Minibinder variants against a Micrococcales thioredoxin family protein

The target was a thioredoxin family protein from Micrococcales. Its site was made of loops, offering exposed backbone and several nonpolar side chains to a 74-residue minibinder. All structures and binding outcomes here were computed predictions, with nothing measured in an assay.

Target sequence: MDVTVLYFAGCPSWRTTVERVHMAAEQASVPVEVTTLAVETIEEAQRVGFAGSPTVWLEGTDPFGQPDAVPALACRVYATADGMAGSPTVRQLADALRQRAA

Starting binder: GPYSKFVVDYDKKRDEILSVELEEPPSPDIPLDKIRDVKAEPSPSREGWARVVFSVDQDGVLIPYQLNVPMRPQ

Co-folded model of the target and the binder:
């Protein structure tokens, strides 16, 4: 499965997200190839629909995407079982990987 | 849930946001005492929701954040 982690360099959480993708892939038994993509300009953000860092694409689709997302060079907030966070959890990523692979 | 930490009050009769407040710290990743410049605007595509923007001060660098939250009608 091709996984892309899109990020804005000003946001600290994207490296954690890459680690969590690998952990989630192991837990879900879903083989992944991870690529990172820096989003450096608002024009790039608009072109790809980047609504904040980090964004995770599974085969080019954001499993956490919202229809009202506004493209921005900004950090993204994820709703998790432990409250608001700067990254999806390993569990959220594992569930998204399993759902995509099914 | 996680949205309850940002409370956006809105005037249903005037269709305008009255206030945005952060009632408790969001999480260890987003410390309350480092949050600056909280603003909200109505979502253009999801009725009853607002887009909240704010900055987090990380060692003198302002890092921009955004999220969508449900509004509380008055």
């Amino acid at each position: 499965m091709d996984v892309t982690v899109l990020y804005f360099a000003g946001c600290p959480s994207w490296r954690t997200t890459v680690e969590r993708v690998h952990m989630a892939a192991e837990q879900a038994s879903v083989p992944v190839e991870v690529t990172t993509l820096a989003v450096e300009t608002i024009e790039e953000a608009q072109r790809v629909g980047f609504a904040g860092s980090p964004t995770v694409w599974l085969e080019g689709t954001d499993p956490f995407g919202q229809p009202d997302a506004v493209p921005a060079l900004a950090c993204r907030v994820y709703a998790t079982a432990d409250g608001m966070a700067g990254s999806p959890t390993v569990r959220q990523l594992a569930d998204a990987l399993r759902q995509r692979a099914a | 849930g996680p949205y309850s930490k940002f409370v956006v009050d809105y005037d249903k009769k005037r269709d305008e946001i009255l206030s945005v407040e952060l009632e408790e710290p969001p999480s260890p990743d987003i410390p309350l005492d480092k949050i600056r410049d909280v603003k909200a605007e109505p979502s253009p595509s999801r009725e009853g929701w607002a887009r909240v923007v704010f900055s987090v001060d990380q060692d003198g660098v302002l890092i921009p954040y955004q999220l969508n939250v449900p509004m509380r009608p008055q």

The site lay mostly between target P67 and S87, with additions from the loops around F8 and A51. In the starting model, binder strand 5 (P64 to N68) paired with the backbone of target C75. Binder strand 4 met target V70 and V77, while binder loops reached target D68 and M84. This design served as the first lead.

Trial 1. P2->E + Y65->F changed a binder loop proline that grazed target G83 and a strand 5 tyrosine that rested on target C75 and V77. The variant's predicted affinity came out behind that of the current lead. No reliable pose emerged. Losing the tyrosine hydroxyl or the proline's rigidity may have mattered, but the two could not be separated.

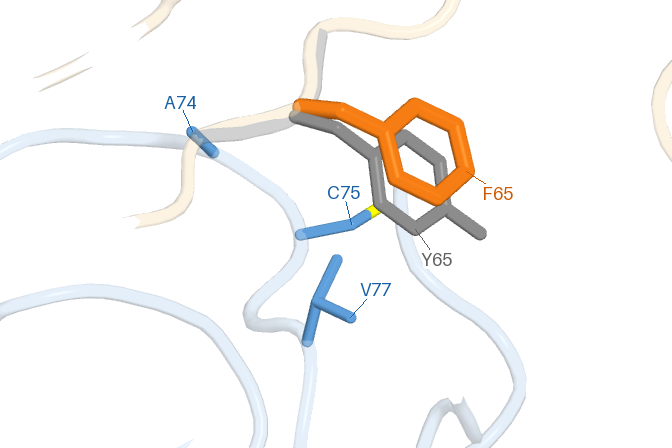
Y65->F near target A74, C75 and V77, with the old side chain gray, the new one orange and target residues blue. Here and below, any dashes link polar atoms that lie close in one sampled model; the discussion ignores those that don't recur across predictions.

Trial 2. Q66->L replaced a strand 5 glutamine whose side chain hydrogen-bonded to the backbone of target A51 and V70, and whose main chain paired with target C75. Binding was predicted to be far poorer, and the binder could not be placed with confidence. Leucine has no side-chain amide, so the loss of the bonds to A51 and V70 was the probable cause.

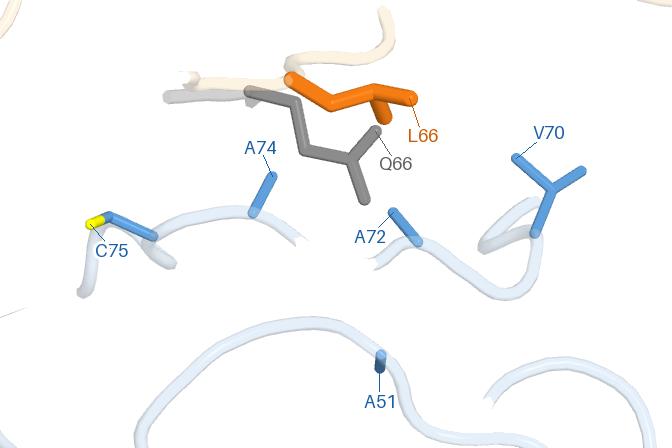
Q66->L among target A51, V70, A72, A74 and C75.

Trial 3. I30->R + Q66->N put a charge in place of a loop isoleucine lying against target V77, and shortened the glutamine that reached target A51 and V70. The modelled binder held the target far less firmly, with no dependable pose. Asparagine may have been too short to make the glutamine's bonds, though arginine beside a nonpolar patch could also have been responsible.

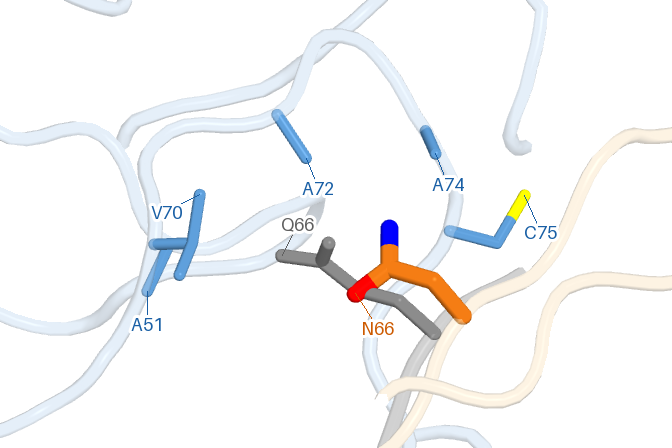
Q66->N among target A51, V70, A72, A74 and C75.

Trial 4. S45->R lengthened a binder loop residue that touched target D68. The edit was predicted to favor complex formation, and the variant became the current lead. The arginine kept that contact and extended to target V70 and P71. Binder Y65 gained target R76 and binder Q66 gained target A72, while binder P64 left target A74. Longer reach and a positive charge near the aspartate plausibly helped.

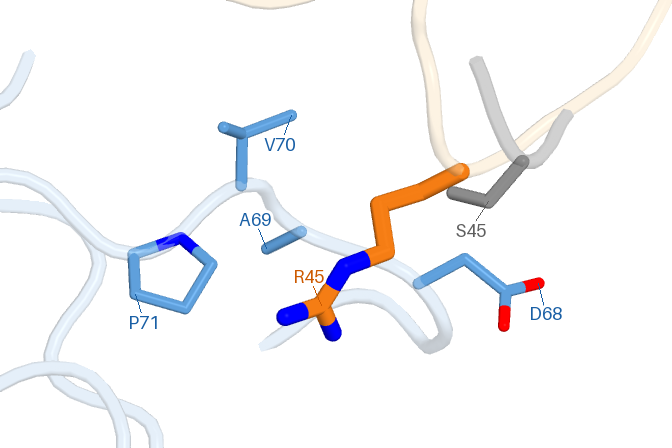
S45->R in an overlay of the two binders, beside target D68, A69, V70 and P71.

Trial 5. R51->H + Y65->W altered a strand 4 arginine lying on target V70 and the strand 5 tyrosine, then against target C75 and R76. Computed affinity came out ahead of the current lead, and both edits were carried forward. The histidine stayed on V70, while the tryptophan covered target C75, R76, V77 and G86. Binder Q66 added a main-chain hydrogen bond with target V77, and binder N68 bonded to the backbone of target D68, although binder R45 lost target V70 and P71. The broader indole may have seated the strand better, but neither edit was tested alone.

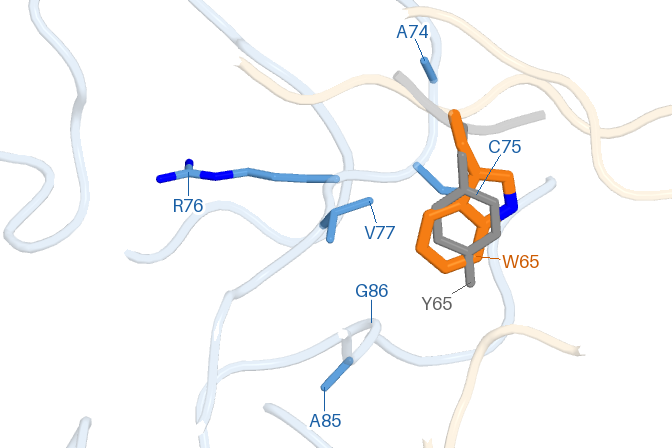
Y65->W beside target C75, R76, V77 and G86.

Trial 6. S27->F replaced a loop serine that touched target M84 and hydrogen-bonded to its backbone. Binding was expected to be comparable, so the current lead stayed. The ring gave up that bond but lay against target M84 and A85, and binder L67 also reached M84. Binder D29 lost target A85 and G86, and binder I30 lost target V77. The new packing seemed to offset the losses.

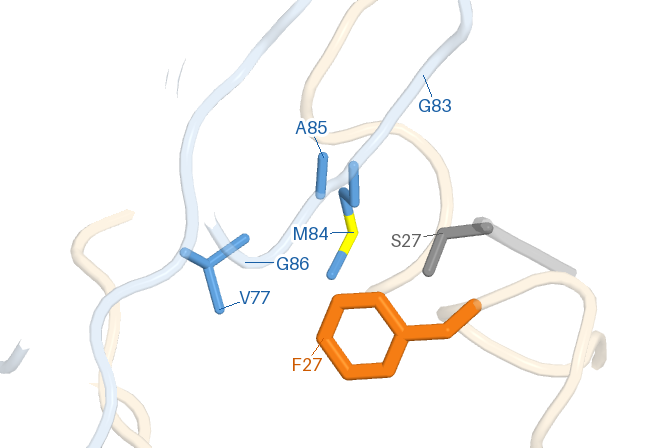
S27->F near target V77, G83, M84, A85 and G86.

Trial 7. S4->L + R45->S enlarged a loop serine at the fringe of target M84 and removed the arginine resting on target D68. The modelled binder held the target about as firmly, and neither edit was kept. The leucine settled against M84, the restored serine only brushed target P67 and D68, and binder R46 formed a salt bridge with D68. Those gains may have made up for the missing arginine, whose contacts had already narrowed in trial 5.

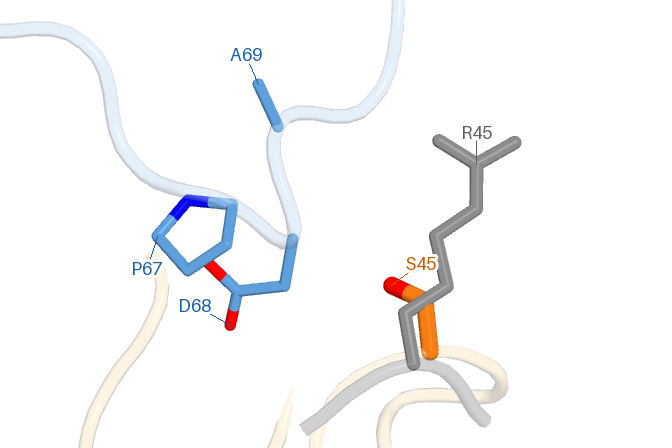
R45->S beside target P67, D68 and A69.

Trial 8. S27->N + W65->L changed the loop serine bonded to target M84 and the tryptophan spanning target C75, R76, V77 and G86. The pair was predicted to strongly disfavor complex formation, and no trustworthy pose resulted. Leucine probably could not cover the surface that the indole had, although the asparagine may have contributed.

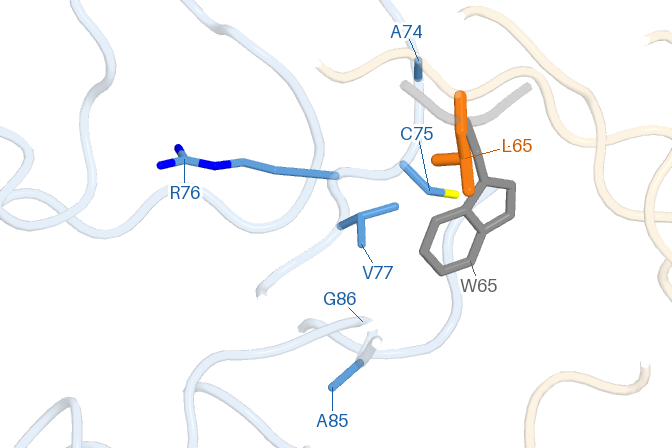
W65->L in an overlay of the two binders, beside target C75, R76, V77 and G86.

Trial 9. R46->V + P64->E replaced a loop arginine lying along target P67 and D68, and a strand 5 proline that touched target A74 and paired with the backbone of target C75. Predicted affinity fell behind that of the current lead. Both new residues kept the same partners, so contacts did not explain the drop. A more negative binder near target D68, or a less rigid strand, might have been the cause.

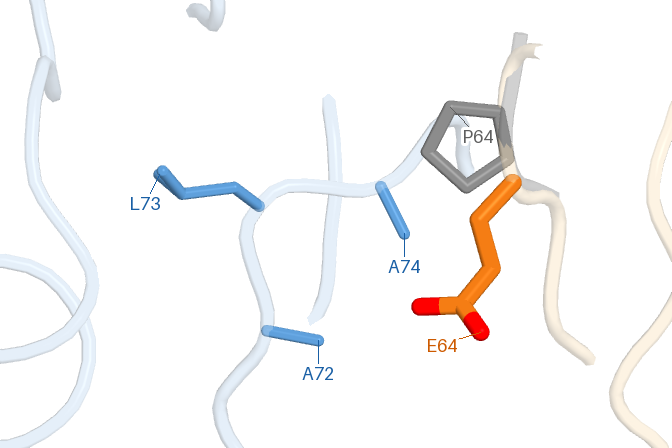
P64->E beside target A72, L73 and A74.

Trial 10. Y3->N + P25->E changed two binder loop residues: a tyrosine that skimmed target A79, T80, G83 and M84, and a proline with no lasting target contact. Binding was predicted to be better, and this variant became the current lead. The asparagine only grazed T80 and G83, and the glutamate found no steady partner, so the contacts left the gain unexplained.

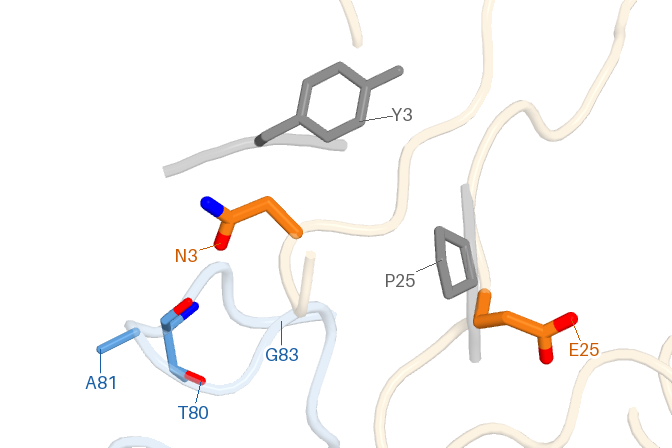
Y3->N + P25->E in an overlay of the two binders, with target T80, A81 and G83.

Trial 11. K5->Q + I30->V neutralized a loop lysine in marginal contact with target M84 and trimmed the isoleucine then nestled against target V77, M84 and A85. The binder was computed to hold the target far less firmly, and its placement was uncertain. Valine may have underfilled that nonpolar patch, but the change at binder position 5 could equally have been responsible.

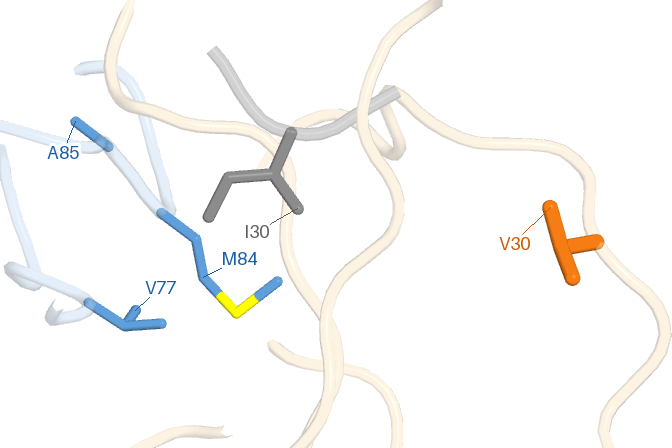
I30->V in an overlay of the two binders, near target V77, M84 and A85.

Trial 12. I30->M + W49->N exchanged the same isoleucine on target V77, M84 and A85, along with a strand 4 tryptophan that hardly reached target D68. In the prediction, the pair strongly disfavored complex formation and gave no clear pose. Flexible methionine may have fitted less well than branched isoleucine, or removing the large aromatic may have unsettled the binder's own sheet.

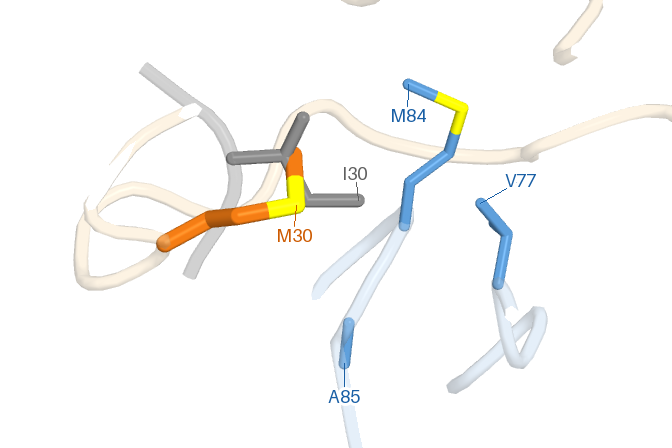
I30->M in an overlay of the two binders, near target V77, M84 and A85.

Trial 13. P2->Y + W65->D replaced the loop proline, whose main chain by then bonded to that of target G83, and the tryptophan over target C75, R76, V77 and G86. Computed affinity came out far behind the current lead, without a reliable pose. A small, charged aspartate would be costly to bury and would leave much of that surface bare, though its effect was not separated from that of P2->Y.

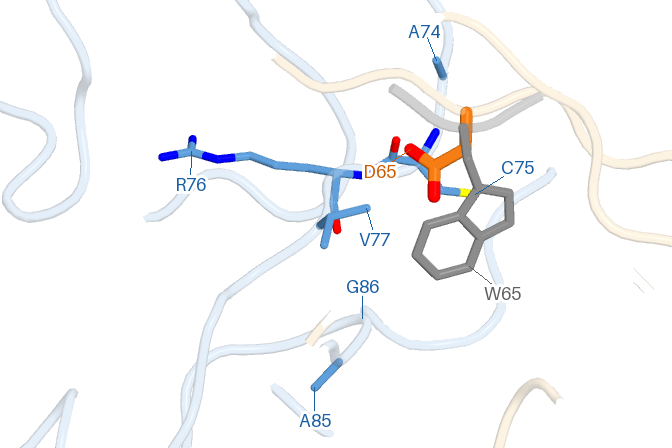
W65->D in an overlay of the two binders, beside target C75, R76, V77 and G86.

Trial 14. K5->L put a branched, nonpolar side chain in place of the loop lysine that brushed target M84. Binding was predicted to be far poorer, and no bound arrangement could be trusted. So faint a contact did not account for so large a loss. The lysine may have helped shape the binder's N-terminal loop in a way leucine could not.

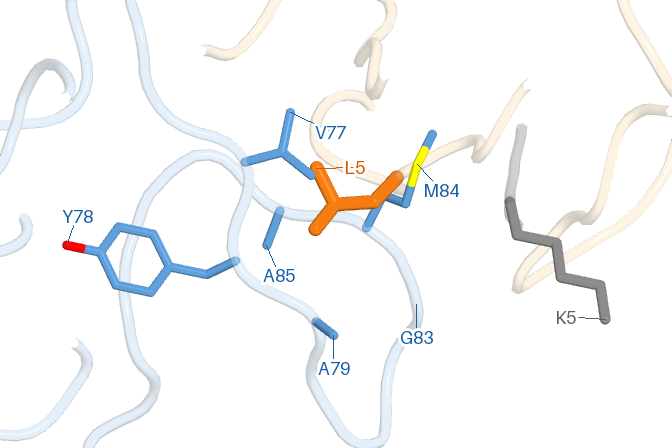
K5->L in an overlay of the two binders, near target A79, G83 and M84.

Trial 15. S27->T + H51->F changed the loop serine, which then touched target G83 and M84 and bonded to the backbone of target M84 and A85, and the strand 4 histidine on target V70. The modelled binder held the target much less firmly and had no convincing pose. Threonine's branch may have disturbed the loop, although bulk alone seemed an unlikely cause, since phenylalanine had been tolerated there. Losing the polar side chain at binder position 51 was another possibility.

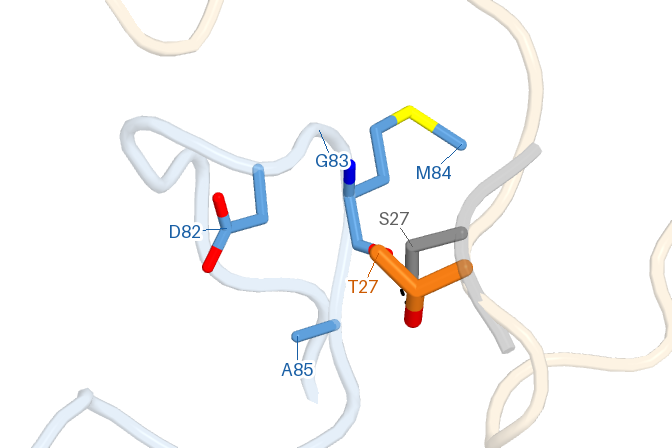
S27->T beside target D82, G83, M84 and A85.

Trial 16. K5->Y + Y10->W replaced the loop lysine at the edge of target M84 and a strand 1 tyrosine with no persistent target contact. The pair was predicted to favor complex formation and gave the new current lead. Binder Y5 lay across target A79, G83 and M84, while binder W10 made no steady contact. Binder P26 gained a main-chain bond with target M84, and binder P28 met target D82 and G83. Binder F6 and I30 lost target M84 and V77, respectively. A flat ring may have suited this loop where leucine had not, though an indirect effect of Y10->W remained possible.

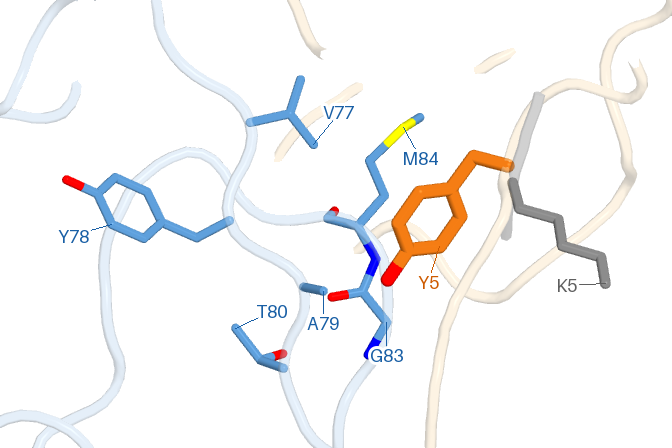
K5->Y near target A79, T80, G83 and M84.

Trial 17. L32->T + R46->H altered a loop leucine that scarcely met target M84 and the loop arginine along target P67 and D68. Predicted affinity dropped far behind the current lead, and the pose was unresolved. As in trial 9, a positive charge near D68 was removed, which may have hurt. The threonine could also have weakened packing within the binder.

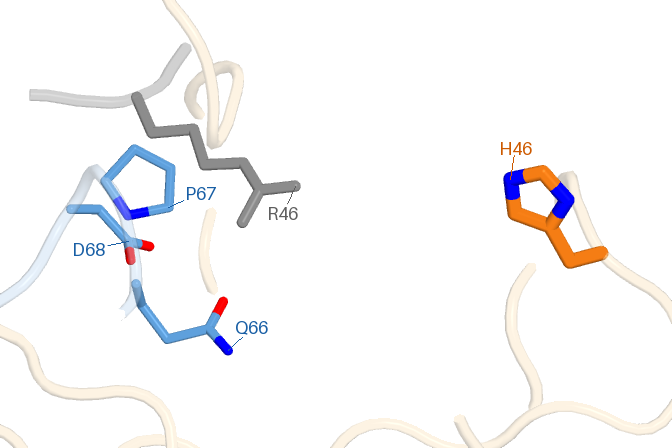
R46->H in an overlay of the two binders, beside the target's Q66, P67 and D68.

Trial 18. P26->K + S43->M replaced the loop proline paired with the backbone of target M84 and a loop serine lightly touching target D68. Binding was expected to be far poorer, and the binder could not be positioned reliably. Proline may have held its loop in shape for the backbone bond, but the methionine's share was unknown.

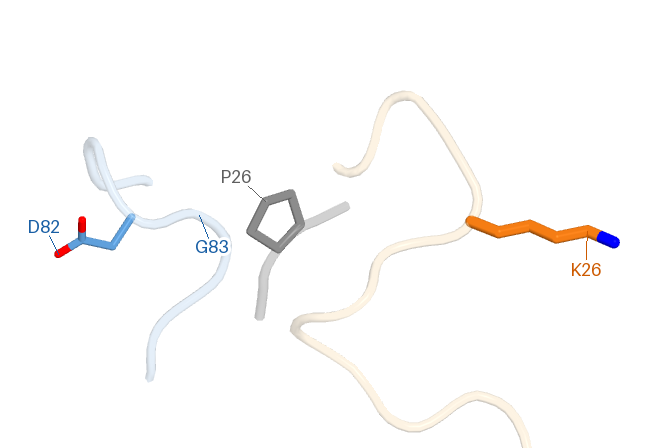
P26->K in an overlay of the two binders, near target D82 and G83.

The best design overall was the lead from trial 16, predicted to bind far better than the start. It carried Y3->N + K5->Y + Y10->W + P25->E + S45->R + R51->H + Y65->W.

Final binder: GPNSYFVVDWDKKRDEILSVELEEEPSPDIPLDKIRDVKAEPSPRREGWAHVVFSVDQDGVLIPWQLNVPMRPQ

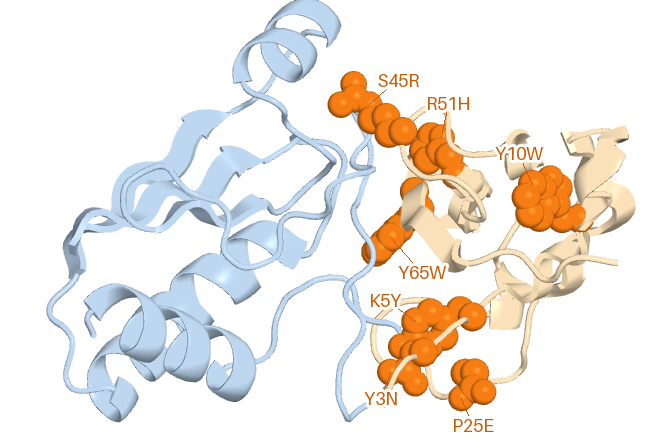
The whole final complex, with the target pale blue, the binder pale orange and side chains that differ from the start as orange spheres.

Against this target, the predictions favored a binder strand paired with the backbone of target C75 and V77. On that strand they favored proline at 64, a broad aromatic such as tryptophan at 65, and glutamine at 66, whose amide reached the backbone of target A51 and V70. Nonpolar binder F54 and L67 covered target V77, and binder H51 rested on target V70.

Around target D68, the preferred arrangement had arginines at binder positions 45 and 46 and a hydrogen-bonding asparagine at 68, although serine at 45 was tolerated alongside S4->L. Around target M84, it had tyrosine at binder position 5 and a loop from binder P26 to I30 that combined close packing with hydrogen bonds to the target backbone.

The clearest things to avoid were leucine at binder position 5 or 66, each predicted to be very costly alone. Paired edits also argued, less directly, against shrinking binder residue 65, shortening Q66, removing the charge of R46, or replacing P2, P26, I30 or P64. Even a position with only a faint target contact could not be assumed free to change.